# Shaping a helical minibinder for a CsoR family regulator

The target is a CsoR family transcriptional regulator from Eubacteriales, and the sequence used here may represent just one domain of it.

Target sequence: MNQEEGCTCRHKHREVTEERGLMNRLNRIEGQIRGIKSMVEDERYCVDIITQVAAVQAALNSFNKVLLERHIKSCVVDDIRRGDSDATVEELCRTLQKMMK

Starting minibinder, 82 residues: SVEDLANIIKDFQKAFEKDDNMSELELQILEDVAKIGLQLITLLLEKAGGKDKEAIKVKKQFEELIKKIEKEKKEKKKKASQ

Computed backbone of the complex, before any changes:
């Protein structure tokens, strides 16, 4: 388990409060997926099911955005200011490309 | 590095220009990644004391793309409400 890969963030306050927000988003997404499963069981029209799948995709994208924004605020600023920026920025750029597809 | 972000903005611009009919989700993803890229280039420019000419150019490119995406999102919402 990689907990602190090149980052020594001491934002315990961030970890507790921010993790609850992230978990709340994941709990909502889990409920949305359960709803989709019920629609499949009920043999609902495929377009209606696909519409709900699109909603889940949007929720996952929103989760990714929040996760990255918090990471930037907590760890990346310090890395850039101390001159450790090249690898950090490169990794973030690759992550952004993955989010596009 | 500024070069990494310069390459990324080119990819984002190509994605926006090649797909005339991006969905709302696709536009939102592109806007989100462009805004994150803008945050990164802004931090790099601050580290350079505001004088890195390439970083200034890249920052403007991100800003311009974000504005175009916001326009496109407004247009799609208008059509959806008609």
């Amino acid at each position: 388990m990689n907990q602190e890969e090149g980052c020594t963030c001491r934002h315990k306050h961030r970890e507790v409060t921010e993790e609850r927000g992230l978990m709340n988003r994941l709990n909502r997404i889990e409920g949305q997926i359960r709803g989709i499963k019920s629609m499949v069981e009920d043999e609902r029209y495929c377009v209606d099911i696909i519409t709900q799948v699109a909603a889940v995709q949007a929720a996952l994208n929103s989760f990714n955005k929040v996760l990255l924004e918090r990471h930037i605020k907590s760890c990346v600023v310090d890395d850039i200011r101390r001159g450790d920026s090249d690898a950090t920025v490169e990794e973030l750029c690759r992550t952004l490309q993955k989010m596009m597809k | 590095s500024v070069e990494d972000l310069a390459n990324i903005i080119k990819d984002f611009q190509k994605a926006f220009e090649k797909d005339d009919n991006m969905s709302e989700l696709e536009l939102q993803i592109l806007e989100d990644v462009a805004k994150i890229g803008l945050q990164l280039i802004t931090l790099l420019l601050e580290k350079a004391g505001g004088k890195d000419k390439e970083a200034i150019k890249v920052k403007k490119q991100f800003e311009e793309l974000i504005k175009k995406i916001e326009k496109e999102k407004k247009e799609k919402k208008k059509k959806a409400s008609q």

The site lies along helices in the target's C-terminal half. Leu68, Ile72, Val77, Ile80, Leu92, Cys93, Leu96, Met99 and Met100 form a long nonpolar surface, accompanied by polar residues such as Gln57, Asn61, Lys65 and Gln97. The starting binder lays helix 2 along this surface, while helix 1 meets the target's Cys93, Gln97 and Met100.

All structures and outcomes here are computed, so they are plausible predictions that no measurement has confirmed. Each trial is compared with the working design, meaning the best design up to that point.

## Trial 1: L43P

L43P is predicted to bind more weakly than the starting design. Binder Leu43, in helix 2, rests against the target's Val77 and Ile80. Proline removes that nonpolar reach and a backbone hydrogen bond of the helix. Either loss could matter, but the variant cannot be placed reliably on the target. Leucine stays.

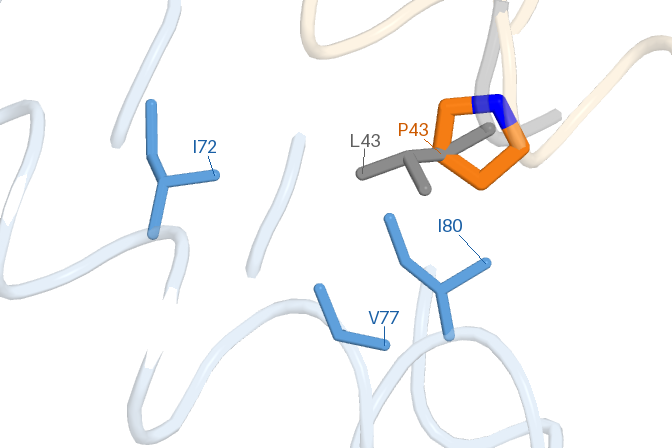
L43P laid onto the earlier design's pose, with the old side chain in gray, the new one in orange and target Ile72, Val77 and Ile80 in blue. These views use one predicted model apiece and draw its polar contacts as dashes; the text goes by what most predictions agree on, which may be fewer bonds.

## Trial 2: I8L, L25I and Q39A

Predicted affinity falls when I8L, L25I and Q39A are made together. Binder Ile8 lies against target Cys93 and Gln97, binder Leu25 against target Gln57 and Ala58, and binder Gln39 only grazes target Ile72. Exchanging leucine and isoleucine preserves volume but moves the branch point, which can spoil a close fit. With no dependable structure for the variant, no single mutation can be blamed, and all are dropped.

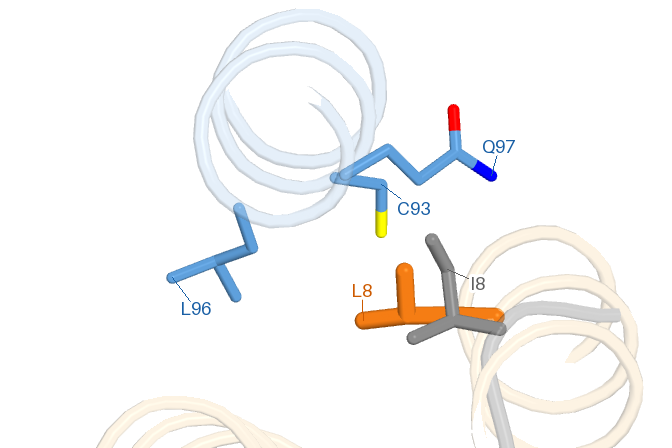
I8L beside target Cys93, Leu96 and Gln97.

## Trial 3: L40K

L40K is expected to hurt. Leu40, on binder helix 2, sits against the target's Ile72 and Leu92. The variant's binding mode is uncertain, but a charged amine would probably have to shed water here with no partner to compensate. The working design keeps leucine.

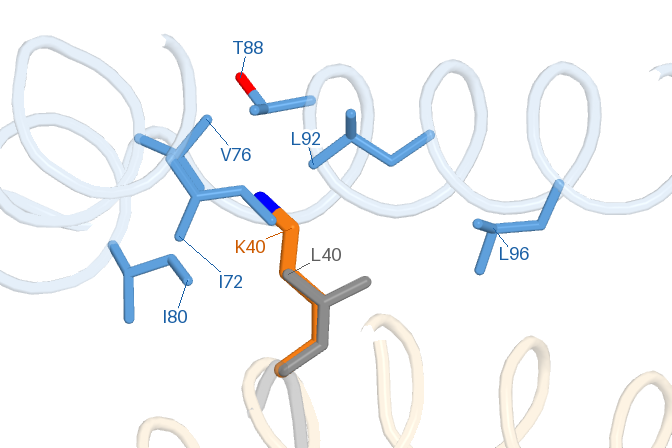
L40K laid onto the earlier design's pose, among target Ile72, Val76, Leu92 and Leu96.

## Trial 4: D4I, L25F and Q39K

The combination of D4I, L25F and Q39K lowers predicted affinity. Binder Asp4 and Gln39 make only glancing contacts, whereas binder Leu25 is seated against target Gln57 and Ala58, where an aromatic ring might fit less well. That is only a guess, since the mutations come together and yield no trustworthy complex. None is kept.

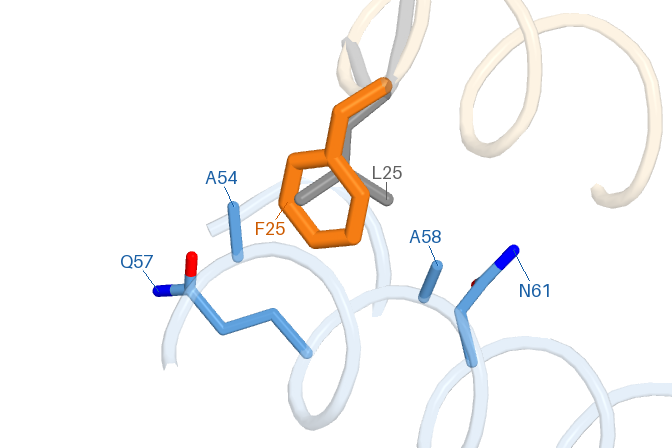
L25F laid onto the earlier design's pose, near target Ala54, Gln57, Ala58 and Asn61.

## Trial 5: I29K

I29K is predicted to bind far more tightly. Ile29, on binder helix 2, contacts the target's Asn61 and Met100. Lysine keeps both, adds target Met99, and hydrogen bonds to the backbone of Met100 and Lys101 at the very end of the target chain.

Lysine seems to suit this spot because its methylene groups can lie against the methionines while its amine reaches backbone oxygens left free where a helix ends. Binder Asp32 loses its hydrogen bond to target Asn61, apparently an affordable price. This variant becomes the working design.

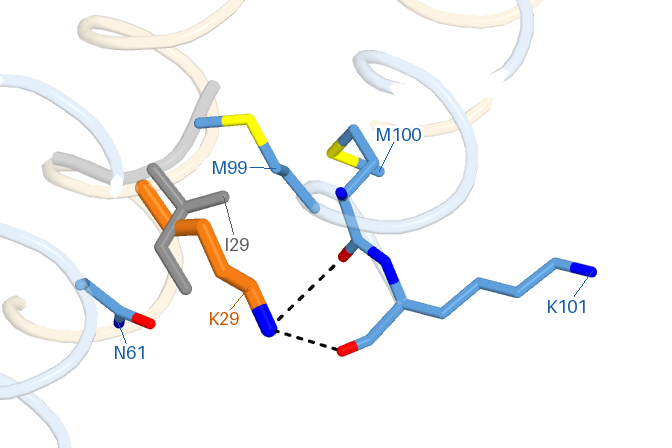
I29K with target Asn61, Met99, Met100 and Lys101.

## Trial 6: K29P

With K29P, predicted affinity falls steeply. Proline cannot donate the hydrogen bonds that binder Lys29 makes to the target's C-terminal backbone, and it is likely to distort helix 2 as well. No credible arrangement of the complex emerges to separate these effects. Lysine is retained.

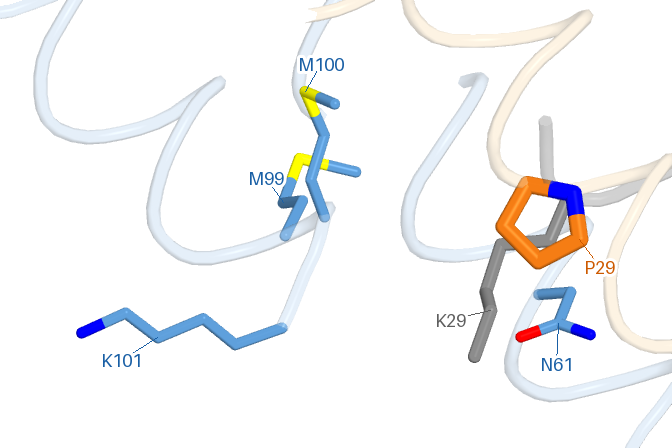
K29P near target Asn61, Met99, Met100 and Lys101.

## Trial 7: D32E

D32E is expected to hurt badly. Binder Asp32 lies against target Lys65 and forms a salt bridge with it. Glutamate has the same charge and is just one methylene longer, so the position may depend on exactly where the carboxylate sits. The variant has no reliable placement to confirm that reading, and aspartate stays.

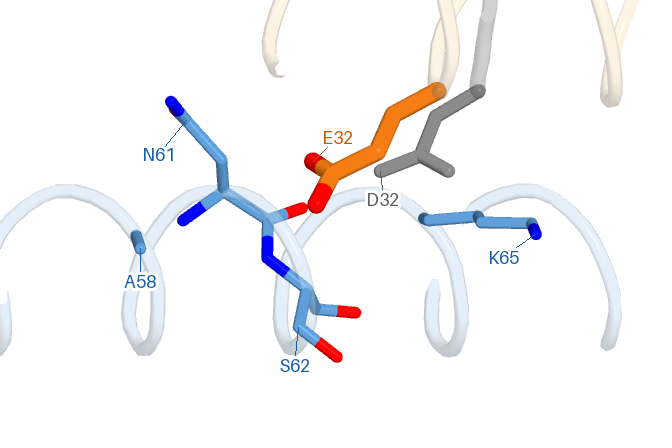
D32E alongside target Ala58, Asn61, Ser62 and Lys65.

## Trial 8: D4I

On its own, D4I is predicted to weaken binding. In the working design, Asp4 of helix 1 touches target Glu90 and Cys93, which brings two negative charges close together. Isoleucine removes that repulsion and keeps both contacts, but binder Leu5 loses contact with target Val89, and binder Leu44 with target Ile80. A small shift in how the binder sits may outweigh the local relief. The mutation is set aside.

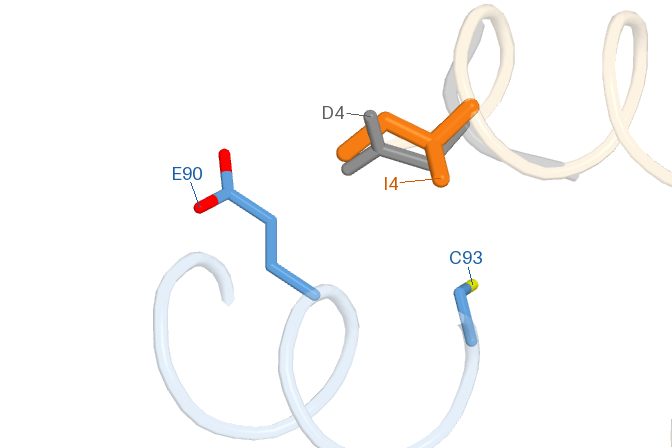
D4I next to target Glu90 and Cys93.

## Trial 9: L5V, D11S and K35E

Predicted affinity rises with L5V, D11S and K35E. Binder Lys35 has no persistent partner, whereas Glu35 forms a salt bridge with target Lys65. On binder helix 1, Ser11 preserves the hydrogen bond that aspartate makes to target Gln97, and the shorter Val5 draws back from target Val89 and Cys93.

Elsewhere, binder Ile36 gains contact with target Lys65, binder Gln39 hydrogen bonds to target Glu69, and binder Leu40 trades target Ile72 for Val89. Binder Asp4 also eases away from target Glu90. The charge reversal is an attractive explanation, but this trial cannot divide the credit. All three mutations enter the working design.

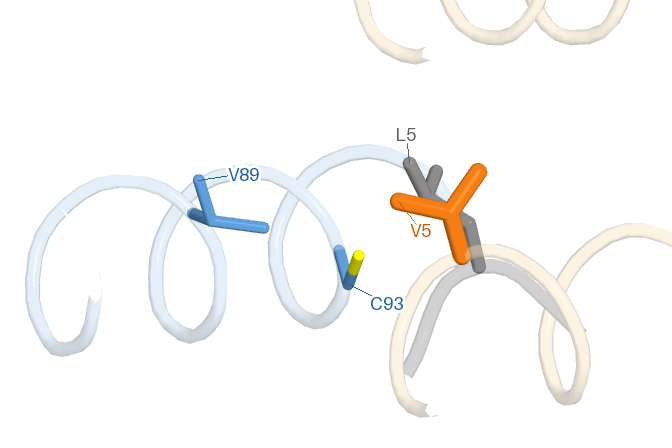
L5V beside target Val89 and Cys93.

## Trial 10: D4I, L25F and E35K

A variant carrying D4I, L25F and E35K is predicted to bind more weakly. Binder Ile4 settles against target Val89, Glu90 and Cys93, and binder Phe25 keeps the partners of leucine. Lysine at binder position 35, however, gives up the salt bridge to target Lys65, and the bond from binder Gln39 to target Glu69 disappears.

New hydrogen bonds from binder Ser1 to target Ser85 and Asp86, and from binder Asp32 to target Asn61, evidently do not compensate. The result fits a useful role for binder Glu35, though D4I has already proved unfavorable alone. The working design is unchanged.

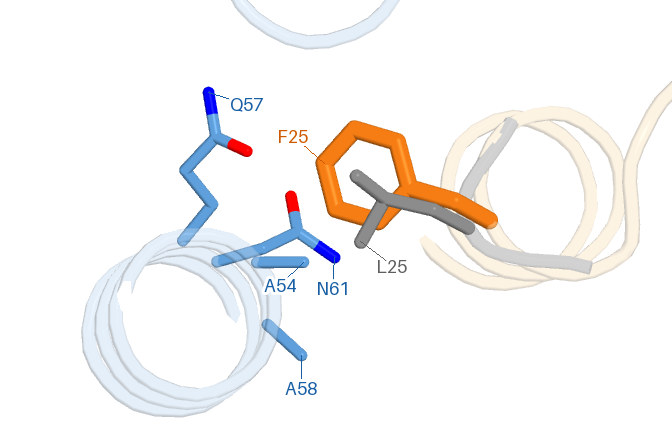
L25F with target Ala54, Gln57, Ala58 and Asn61.

## Trial 11: S1Y, D4Y and L25S

Together, S1Y, D4Y and L25S cause a large drop in predicted affinity. Binder Ser1 and Asp4 only skim the target around Val89, so two tyrosines may crowd that edge. Serine at binder position 25 also removes most of the side chain that meets target Gln57 and Ala58. The modelled complex is too uncertain to tell these causes apart, and the set is discarded.

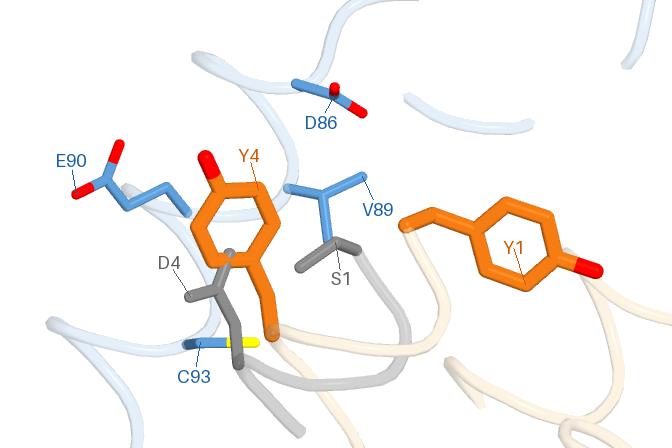
D4Y and S1Y near target Asp86, Val89, Glu90 and Cys93.

## Trial 12: K47R

K47R leaves predicted affinity about the same. Lys47, on binder helix 2, leans on target Ile80 and hydrogen bonds to its backbone. Arginine, also long and positive, does both and additionally touches target Arg81. The extra contact brings no evident benefit, so the mutation is not adopted.

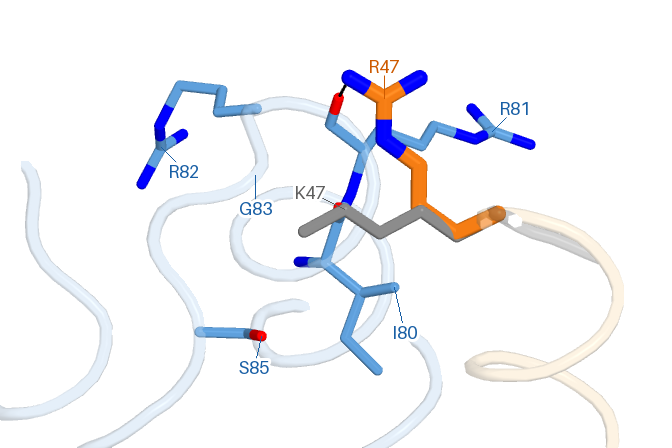
K47R beside target Ile80, Arg81, Arg82, Gly83 and Ser85.

## Trial 13: V33A

V33A is expected to hurt binding. Binder Val33 nestles among the target's Leu96, Met99 and Met100, and alanine reaches only the last of these. Removing two methyl groups probably leaves a gap in the nonpolar center of the interface. Valine stays.

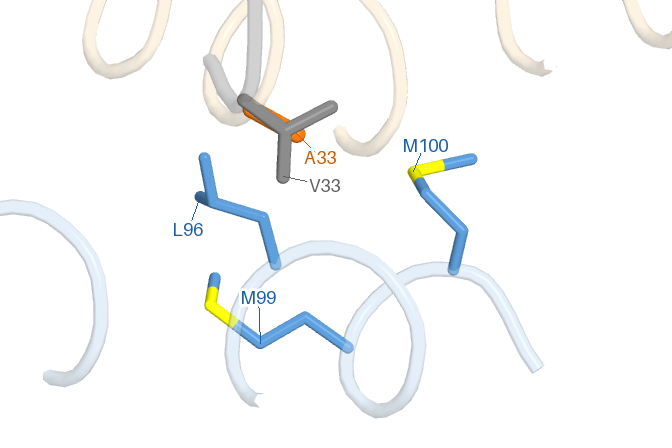
V33A among target Leu96, Met99 and Met100.

## Trial 14: V5W

V5W is predicted to bind much more weakly. Tryptophan makes fuller contact with target Val89 and Cys93 than binder Val5 does. However, binder Ser11 loses its hydrogen bond to target Gln97, and binder Leu40 shifts from target Val89 back to Ile72. The bulky ring may act as a wedge, gaining local contact while unsettling the wider fit. It is not carried forward.

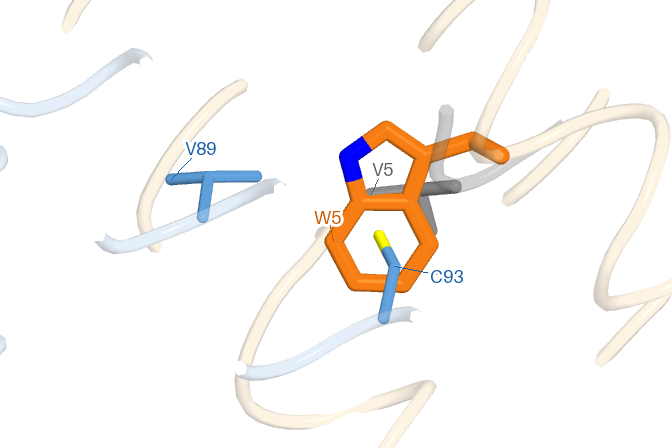
V5W next to target Val89 and Cys93.

## Trial 15: A15G

A15G is expected to make little difference. Binder Ala15 touches target Met100, and glycine gives up that contact, while the bond from binder Ser11 to target Gln97 also goes. Neither interaction seems essential, which suggests that losing this bond does not by itself explain the V5W result. The working design keeps alanine.

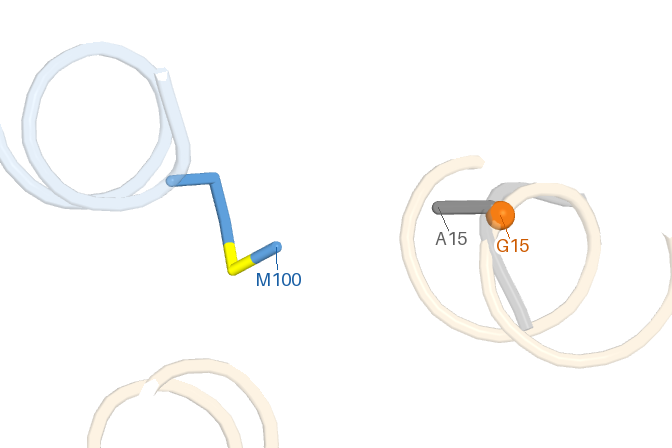
A15G beside target Met100.

## Trial 16: L25H

Predicted affinity falls sharply with L25H. Binder Leu25 covers target Gln57 and Ala58, whereas histidine leaves them and merely brushes target Asn61. Binder Lys29 also loses its packing against target Met100. The more polar ring appears to be a poor substitute on this patch, and it may disturb the lysine one helical turn away. Leucine is retained.

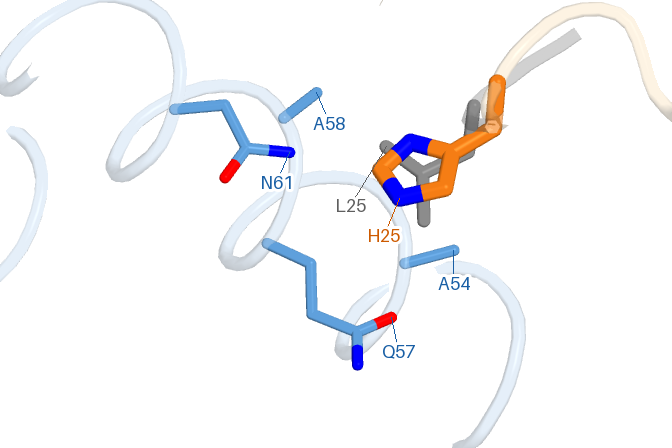
L25H near target Ala54, Gln57, Ala58 and Asn61.

## Trial 17: D4E

D4E is predicted to bind about as tightly as the working design. Binder Asp4 has only light contact with target Val89, Glu90 and Cys93. The longer glutamate reaches that Glu90 more fully but brings like charges together, so the gain and the cost may cancel. Aspartate remains.

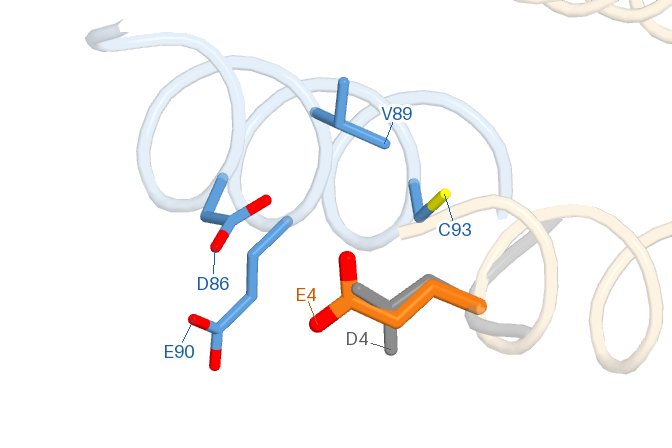
D4E with target Asp86, Val89, Glu90 and Cys93.

## Trial 18: G37W

G37W is expected to hurt severely. Gly37, on binder helix 2, lies just within reach of target Leu96. Where even glycine approaches the target, there is probably no room for an indole ring, although the variant gives no dependable structure in which to see a clash. Glycine stays.

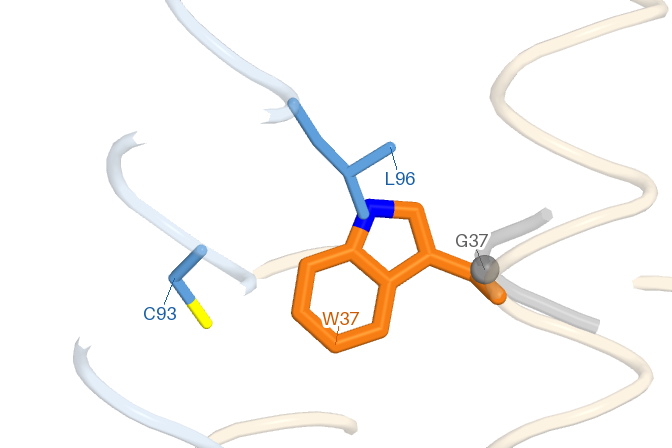
G37W alongside target Cys93 and Leu96.

## Trial 19: K47A

K47A raises predicted affinity. Binder Lys47 lies against target Ile80 and hydrogen bonds to its backbone, while alanine keeps only a faint contact, so the contacts do not explain the gain. Alanine's preference for helices, or the removal of a positive charge near target Arg81, might contribute. Either idea would fit the lack of change with arginine. The mutation joins the working design.

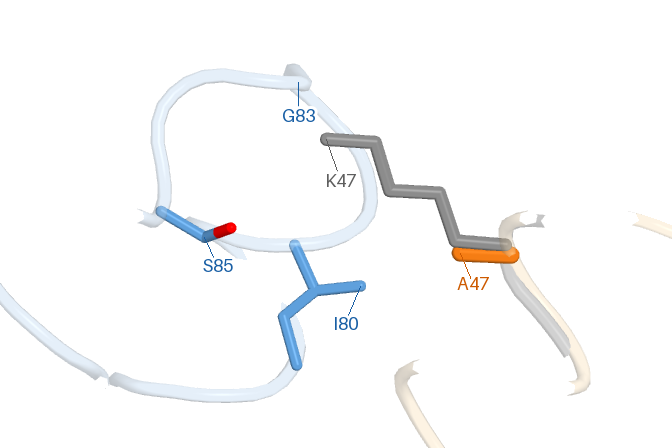
K47A near target Ile80, Gly83 and Ser85.

## The resulting design

The best design overall carries L5V, D11S, I29K, K35E and K47A. It is predicted to bind far more tightly than the starting design, and its interface is modelled with confidence.

Final sequence: SVEDVANIIKSFQKAFEKDDNMSELELQKLEDVAEIGLQLITLLLEAAGGKDKEAIKVKKQFEELIKKIEKEKKEKKKKASQ

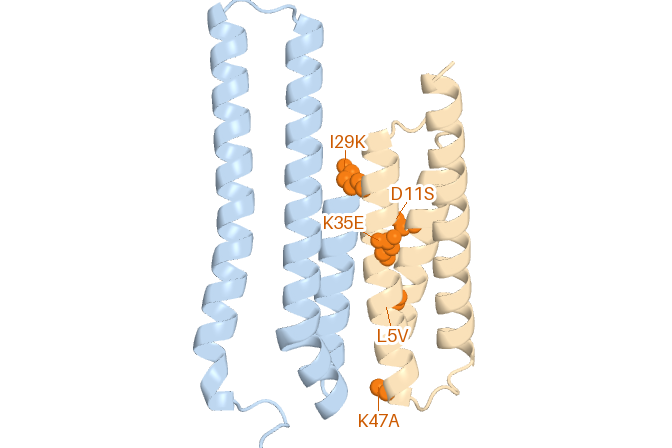
The whole final complex, with the target in pale blue, the binder in pale orange and the side chains that differ from the start as orange spheres.

## What this target wants from a binder

The predictions favor an unbroken helix 2 with a closely fitted nonpolar face. Binder Val33 fills the space among target Leu96, Met99 and Met100, and binder Ile36, Leu40, Leu43 and Leu44 continue the stripe toward target Val77 and Ile80. Binder Phe12 and Leu30 help surround target Met100, while binder Ile8 covers target Cys93 and Gln97. Leucine is favored at binder position 25, although histidine is the only replacement tested alone.

Around this core, the predictions favor precisely placed charges. The clearest is lysine at binder position 29, which reaches the target's C-terminal backbone. Target Lys65 is best met by aspartate at binder position 32, probably helped by glutamate at 35. At binder position 47, alanine is preferred to a long basic side chain, even at the cost of a hydrogen bond.

The changes to avoid, all expected to weaken binding, are proline in helix 2, lysine at binder position 40, a smaller residue at 33, a longer acid at 32, isoleucine at 4 and tryptophan at 5 or 37. An added contact appears worthwhile only when the rest of the binder stays well seated.